Student: How can a binder cover exposed leucines and aromatic rings while satisfying the charged side chains around them? That is the problem at this site on a Chloroflexota bacterium protein, the RNA polymerase sigma factor 70 region 4 type 2 domain-containing protein.

The target is: MKAAVADANRSAIEALYRTHGDRIWRAAWAFAHDPDVASDAVAEAFAQALARGDAIPSPAAWIWRAVFRIAGGMLQERRRLVRLSHGGSYEMTEVDQELVWALQRLPPHQRATLILFYYADRPINEIADILQSSSIAVRVNLSRGRKRLRLILENRCD

The starting 89-residue minibinder is: MIREAYVELKDRVIEKKRRGEISDEEFDDTIVILIIMLGLIYQPPSGIDEEHQEKRNKKLQKHFDEANIKDEELKKETKELIKEIKEYR

Co-folded model of the target and the binder:
């Protein structure tokens, strides 16, 4: 039984990669705006899913969550390393991409919500499932995410 | 060229908002369109399926058509950039 469940889970995850892999990669690129981070996060998310050994309920939602979580951690670590090496100067390599910079300053849930809704064009109920939230909370986070992004961009000093 | 036009549009939207020339709603609607454009301008390492690209272009156009951008300069500039993105192959 455990072997049959593990085989079914592996098959479902592999099928998901074949059918949704490009869409997930594109969303990870939009989220991270760094092709290496996006590719690594997608690969790691699928590797983690394959390594579980038990069935994953809602494997698509699980992968979406994992990709954003892993990409967020990679970006946070990159920003920490840049800050430690040089205070501010290498941080400015993204200055011509202020929107990318501002998106990265949003709380991860708000950032993921904006990407899932606008970039990936996912319906509200699916986003709620992905983020383990409610449709109302998703709508609130869309509104708050847009407002936060506006405040960051409007008030940035460059 | 598309990257440069994107940056110019983004800078103009932010500058106009800072100067009070556009509303919060106009700013938010334009920024949403810029979020959608990010994935279209910066391609993934693997090649792009033409069918998926067409679907993405349609969604970009739909968001522009639904946006409440009243500033004529921003509207024209955004429309021109969307046209350039659709022609990019």
């Amino acid at each position: 039984m455990k072997a049959a469940v593990a085989d079914a889970n592996r098959s479902a995850i592999e099928a998901l990669y074949r059918t949704h892999g490009d869409r997930i990669w594109r969303a990870a690129w939009a989220f991270a705006h760094d092709p290496d981070v996006a590719s690594d996060a997608v690969a790691e998310a699928f590797a983690q899913a394959l390594a579980r050994g038990d069935a994953i309920p809602s494997p698509a939602a699980w992968i979406w969550r994992a990709v954003f979580r892993i990409a967020g951690g990679m970006l946070q670590e990159r920003r920490r390393l840049v800050r430690l090496s040089h205070g501010g100067s290498y941080e400015m390599t993204e200055v011509d991409q202020e929107l990318v910079w501002a998106l990265q300053r949003l709380p991860p849930h708000q950032r993921a919500t904006l990407i899932l809704f606008y970039y990936a064009d996912r319906p509200i109920n699916e986003i709620a499932d992905i983020l383990q939230s409610s449709s109302i909370a998703v709508r609130v986070n869309l509104s708050r995410g847009r407002k936060r992004l506006r405040l960051i961009l409007e008030n940035r000093c460059d | 060229m598309i990257r440069e036009a994107y940056v110019e549009l983004k800078d103009r939207v932010i500058e106009k908002k800072r100067r009070g020339e556009i509303s919060d709603e106009e700013f938010d609607d334009t920024i949403v369109i810029l979020i959608i454009m990010l994935g279209l301008i910066y391609q993934p390492p693997s090649g792009i399926d033409e069918e998926h690209q067409e679907k993405r272009n349609k969604k970009l156009q739909k968001h522009f058509d639904e946006a409440n951008i009243k500033d004529e300069e921003l509207k024209k500039e955004t429309k021109e950039l969307i046209k350039e993105i659709k022609e990019y192959r």

Tutor: The structures and binding effects, however plausible, are computed rather than measured. Each trial mutates the parent, meaning the best design so far.

Student: Can you tell me whether D28W/I31D damages the interface?

Tutor: Yes, predicted binding suffers badly, and no reliable pose emerges. In the parent's second helix, Asp28 forms a salt bridge with target Arg150, and Ile31 rests against target Leu149 and Leu153. Losing the bridge or pushing a charge against leucines could each be costly.

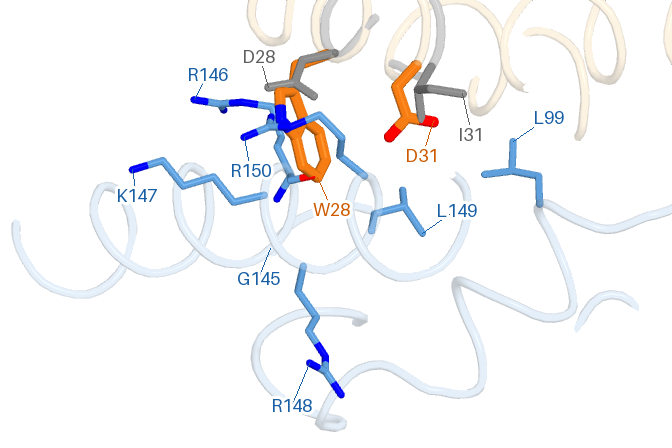
D28W/I31D laid onto the parent's pose near target Leu149 and Arg150, with old side chains gray, new ones orange and target residues blue. Each close-up shows one of several predicted models, with close polar atoms joined by dashes; the text goes by what most predictions agree on, which may be fewer bonds.

Student: Does R18K/R56K bring stronger binding than the parent's?

Tutor: No, modelled binding roughly matches, so the parent stays. In the binder's first helix, Arg18 hydrogen-bonds to the backbone of target Leu153, Glu154 and Arg156, whereas lysine only leans on Glu154. In the third, Lys56 keeps a backbone hydrogen bond to target Tyr119 but loses the packing there. Both arginines seem replaceable.

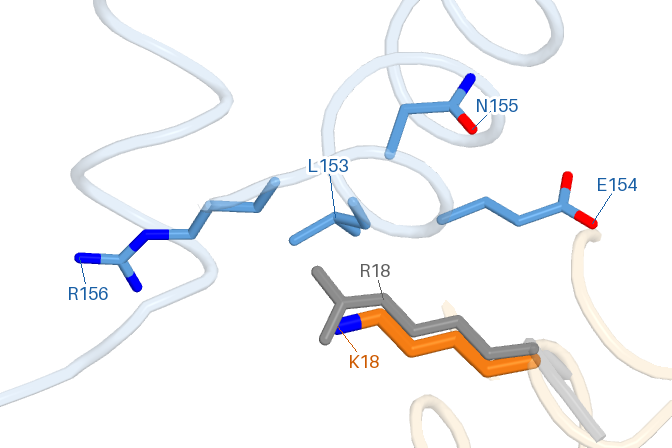
R18K beside target Leu153, Glu154 and Arg156.

Student: Briefly, R3K/L40A and binding?

Tutor: No real effect is predicted, and neither is kept. Binder position 3 has no lasting contact either way, and Ala40 gives up only a glancing touch on target Arg26.

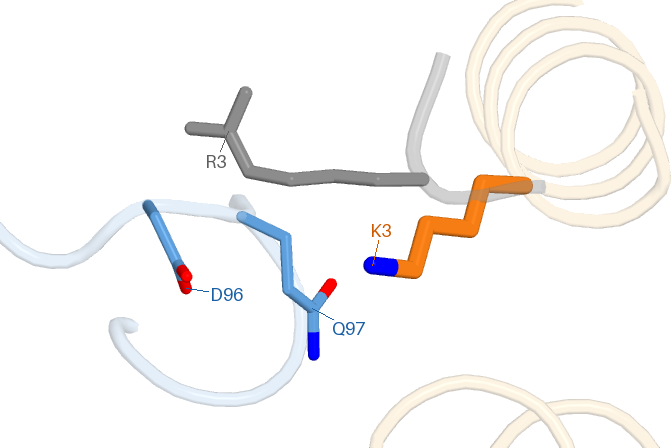
R3K with target Asp96 and Gln97.

Student: Would you expect F27Y to help the binder engage?

Tutor: No, it is expected to hinder engagement severely. Phe27, on the binder's second helix, lies against target Arg150 and Leu153. Tyrosine adds only a hydroxyl, which may lack room or a hydrogen-bond partner, but there is no dependable pose to check.

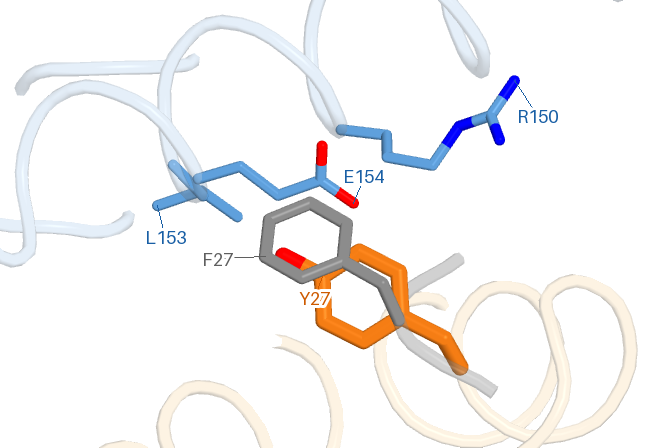
F27Y beside target Arg150, Leu153 and Glu154.

Student: Does D28Y harm the interface?

Tutor: Yes, computed binding falls sharply, again without a trustworthy pose. Tyrosine cannot replace the salt bridge to target Arg150. Both designs with an aromatic here fare badly, suggesting that the position needs its charge, its small size or both.

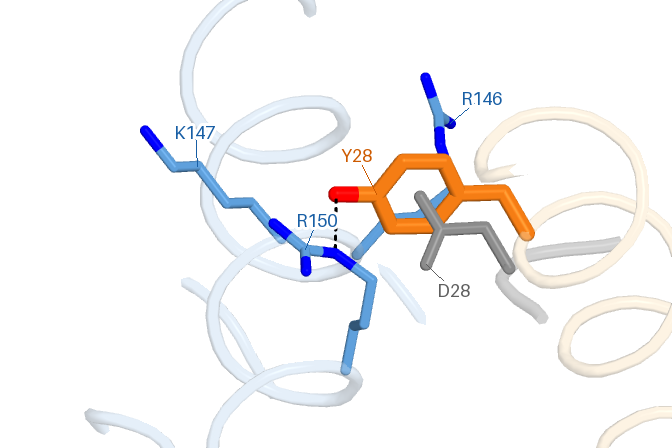
D28Y near target Arg146, Lys147 and Arg150.

Student: Does I31V make binding stronger?

Tutor: No, it is predicted to be about level, and isoleucine stays. The shorter valine only grazes target Leu149 and Leu153. Elsewhere, binder Val32 gains contact with target Arg146, while binder Gly39 loses its backbone hydrogen bond to target Arg26. A smaller nonpolar residue appears tolerable.

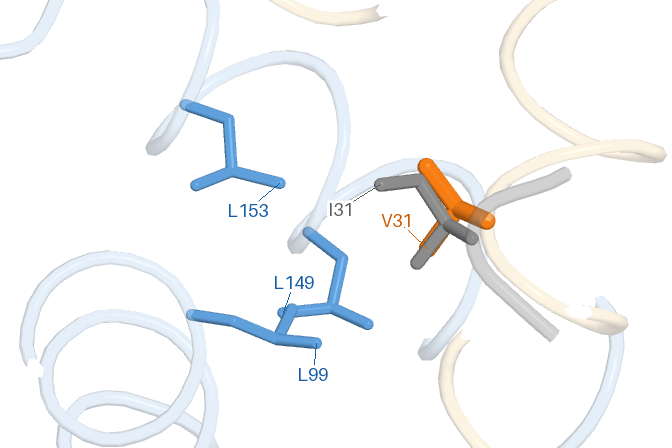
I31V with target Leu99, Leu149 and Leu153.

Student: In short, what does M1S/G39M do to binding?

Tutor: It improves predicted binding and becomes the parent. Gly39, on the binder's second helix, offers only that backbone bond, whereas methionine reaches target Trp29, Ala30 and Tyr119. Binder position 1 makes no steady contact before or after. Covering this nonpolar patch is the likelier explanation, though neither mutation is tried alone.

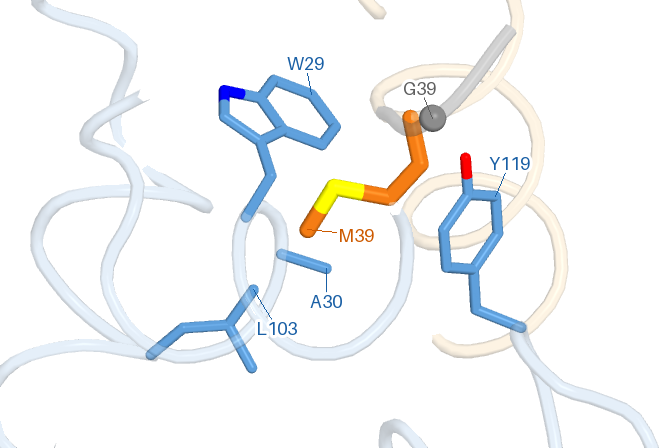
G39M among target Trp29, Ala30, Leu103 and Tyr119.

Student: Should V32K help engagement?

Tutor: No, modelled engagement seems unaffected, and valine stays. On the binder's second helix, Val32 touches target Tyr118 and Arg146, while lysine keeps only Tyr118. A new salt bridge from binder Asp11 to target Arg156 may help offset the loss.

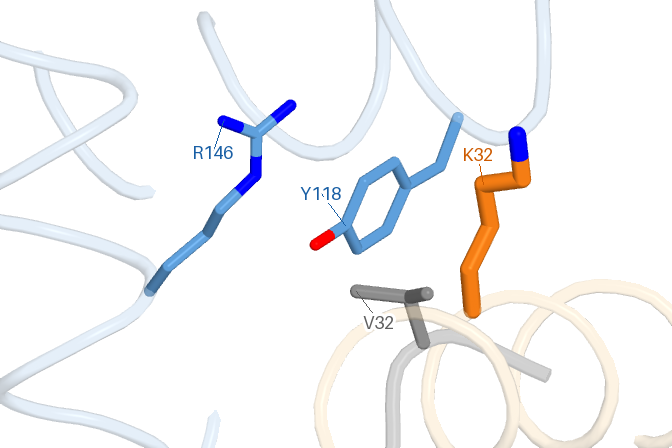
V32K beside target Tyr118 and Arg146.

Student: Can you say whether Y6D/E50S damages the interface?

Tutor: No damage is predicted, but no gain either, so the parent stands. Binder Tyr6 brushes target Gln97 and Leu99, and aspartate instead brushes target Asp96. Glu50, in a binder loop, skims target Asp22 and Arg26, while serine has no steady contact. There seems little to lose.

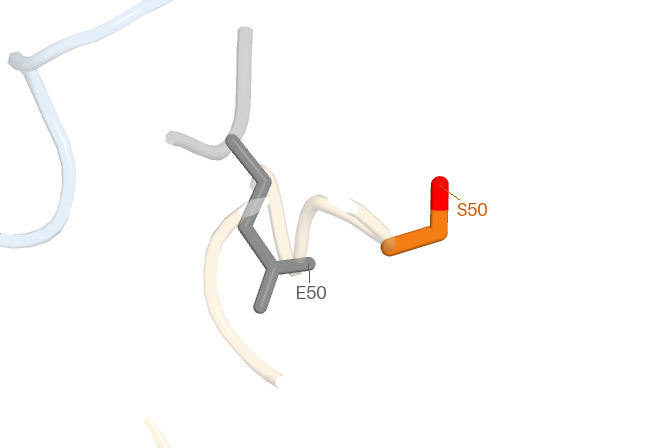
E50S with the parent laid onto the new pose and no target residue close enough to draw.

Student: Does H52Q strengthen binding over the parent?

Tutor: No, computed binding is much the same, and the mutation is dropped. Neither side chain at this binder loop position stays in touch with the target.

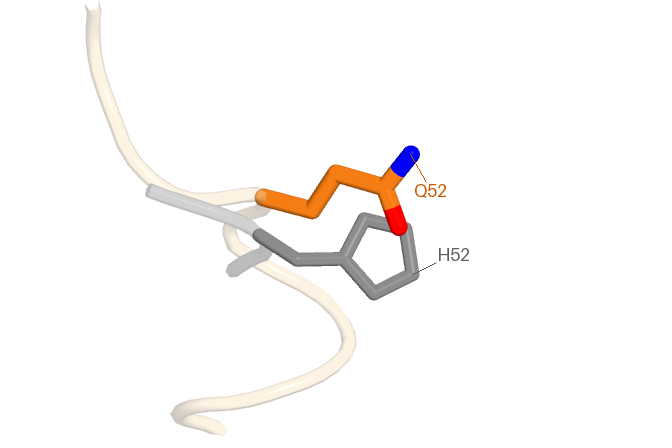
H52Q, with no target residue near enough to show.

Student: Briefly, P44L and binding?

Tutor: It greatly impairs predicted binding. In the parent's loop, Pro44 nestles against target Trp25, Trp29 and Pro35, and its backbone hydrogen-bonds to target Arg26. Leucine merely grazes Arg26, and binder Gln43 and Ser46 lose contacts too. Proline's ring probably both fits the tryptophans and holds the loop in shape.

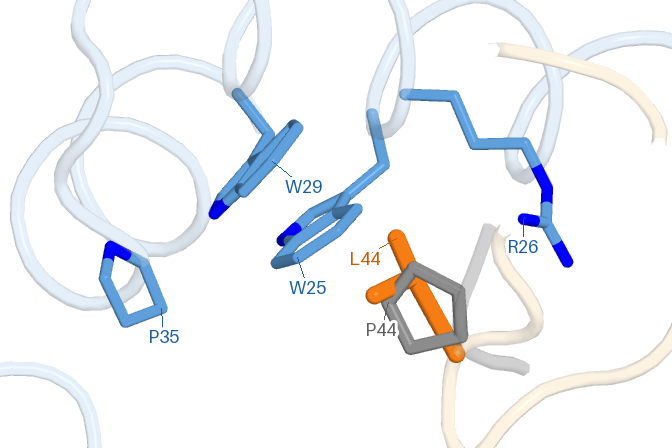
P44L with target Trp25, Arg26, Trp29 and Pro35.

Student: Would you expect E51Y to help?

Tutor: No, it is predicted to hinder binding. Binder Glu51 forms a salt bridge with target Arg23 and a backbone hydrogen bond to target Asp22, despite that residue's like charge. Tyrosine holds neither, and binder Ser46 and Ile48 also lose packing, so the glutamate may help anchor the loop.

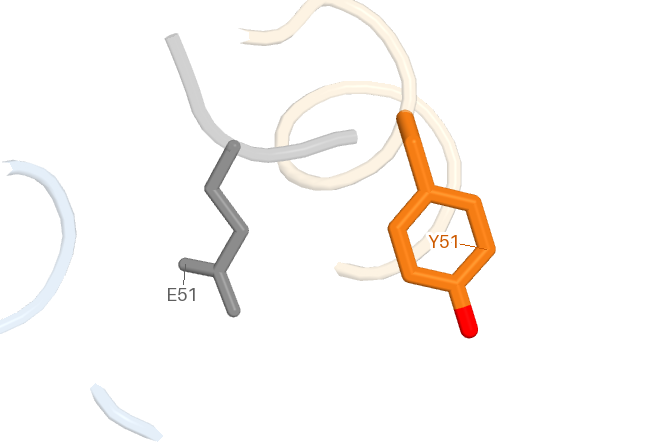
E51Y with the parent laid onto the new pose and no target residue within drawing range.

Student: Does P44L/H52Q hurt the interface?

Tutor: Yes, modelled binding suffers. The pose shifts, proline's contacts vanish, and neither new residue settles on the target. Since H52Q alone is neutral and P44L alone is harmful, leucine is the likely cause. The contacts don't explain why this drop is smaller.

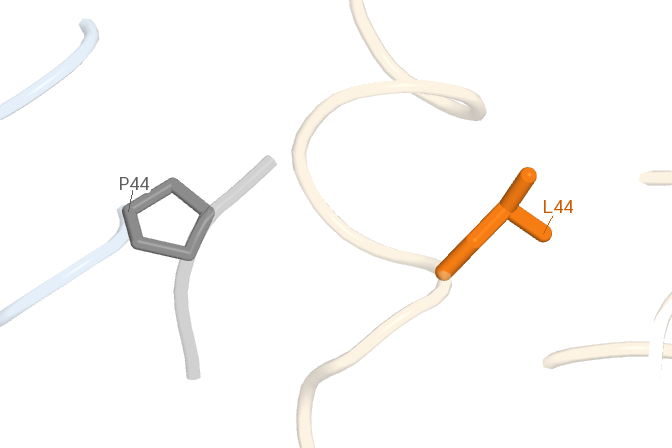
P44L with the parent overlaid on the new pose and no target residue close enough to draw.

Student: Does L38Q bring stronger binding than the parent's?

Tutor: Yes, stronger binding is predicted, and this becomes the parent. Leu38, on the binder's second helix, contacts target Gln97 and Val100, while glutamine keeps only Val100. Binder Arg18 and Lys59 gain hydrogen bonds to the backbone of target Glu154 and Ala120, respectively. An amide may suit these partly polar surroundings, but the local contacts don't explain the gain.

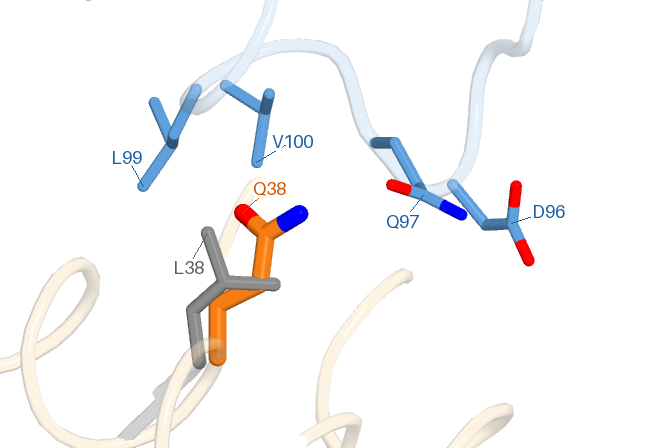
L38Q near target Asp96, Gln97, Leu99 and Val100.

Student: In short, what does V32K do on this parent?

Tutor: It impairs predicted binding, so valine stays. Lysine again keeps target Tyr118 and loses target Arg146, but now binder Ile35 also parts from target Leu103, and binder Met39 from target Trp29. Given the earlier neutral result, charge repulsion alone is a poor explanation. The cost seems to depend on the rest of the helix.

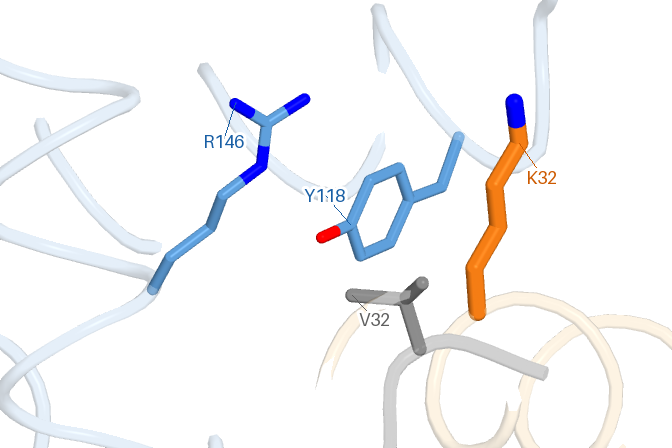
V32K with target Tyr118 and Arg146.

Student: Which design comes out best overall?

Tutor: The one carrying M1S/L38Q/G39M, which is predicted to bind better than the start, with a confidently modelled interface.

Its sequence is: SIREAYVELKDRVIEKKRRGEISDEEFDDTIVILIIMQMLIYQPPSGIDEEHQEKRNKKLQKHFDEANIKDEELKKETKELIKEIKEYR

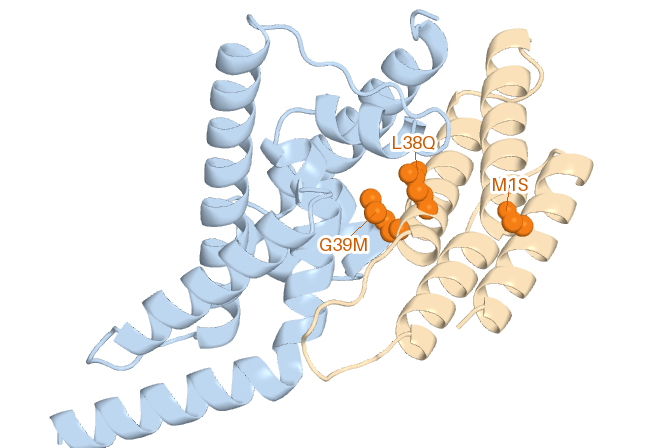
The whole complex, with the target pale blue, the binder pale orange and the M1S/L38Q/G39M side chains as orange spheres.

Student: So what does this target want from a binder?

Tutor: The predictions favor a nonpolar face on the binder's second helix: Phe27 and isoleucine or valine at 31 by target Leu153, Val32 by target Tyr118, and probably Met39 against target Trp29, Ala30 and Tyr119. Around that face, they favor binder Asp28 paired with target Arg150, and glutamine over leucine at 38. In the binder's loop, they favor Pro44 against the target's tryptophans and glutamate over tyrosine at 51.

They argue against tyrosine at binder position 27, aromatics at 28 and leucine at 44. Lysine at 32 is neutral at best, and aspartate at 31 is suspect, though never tried alone.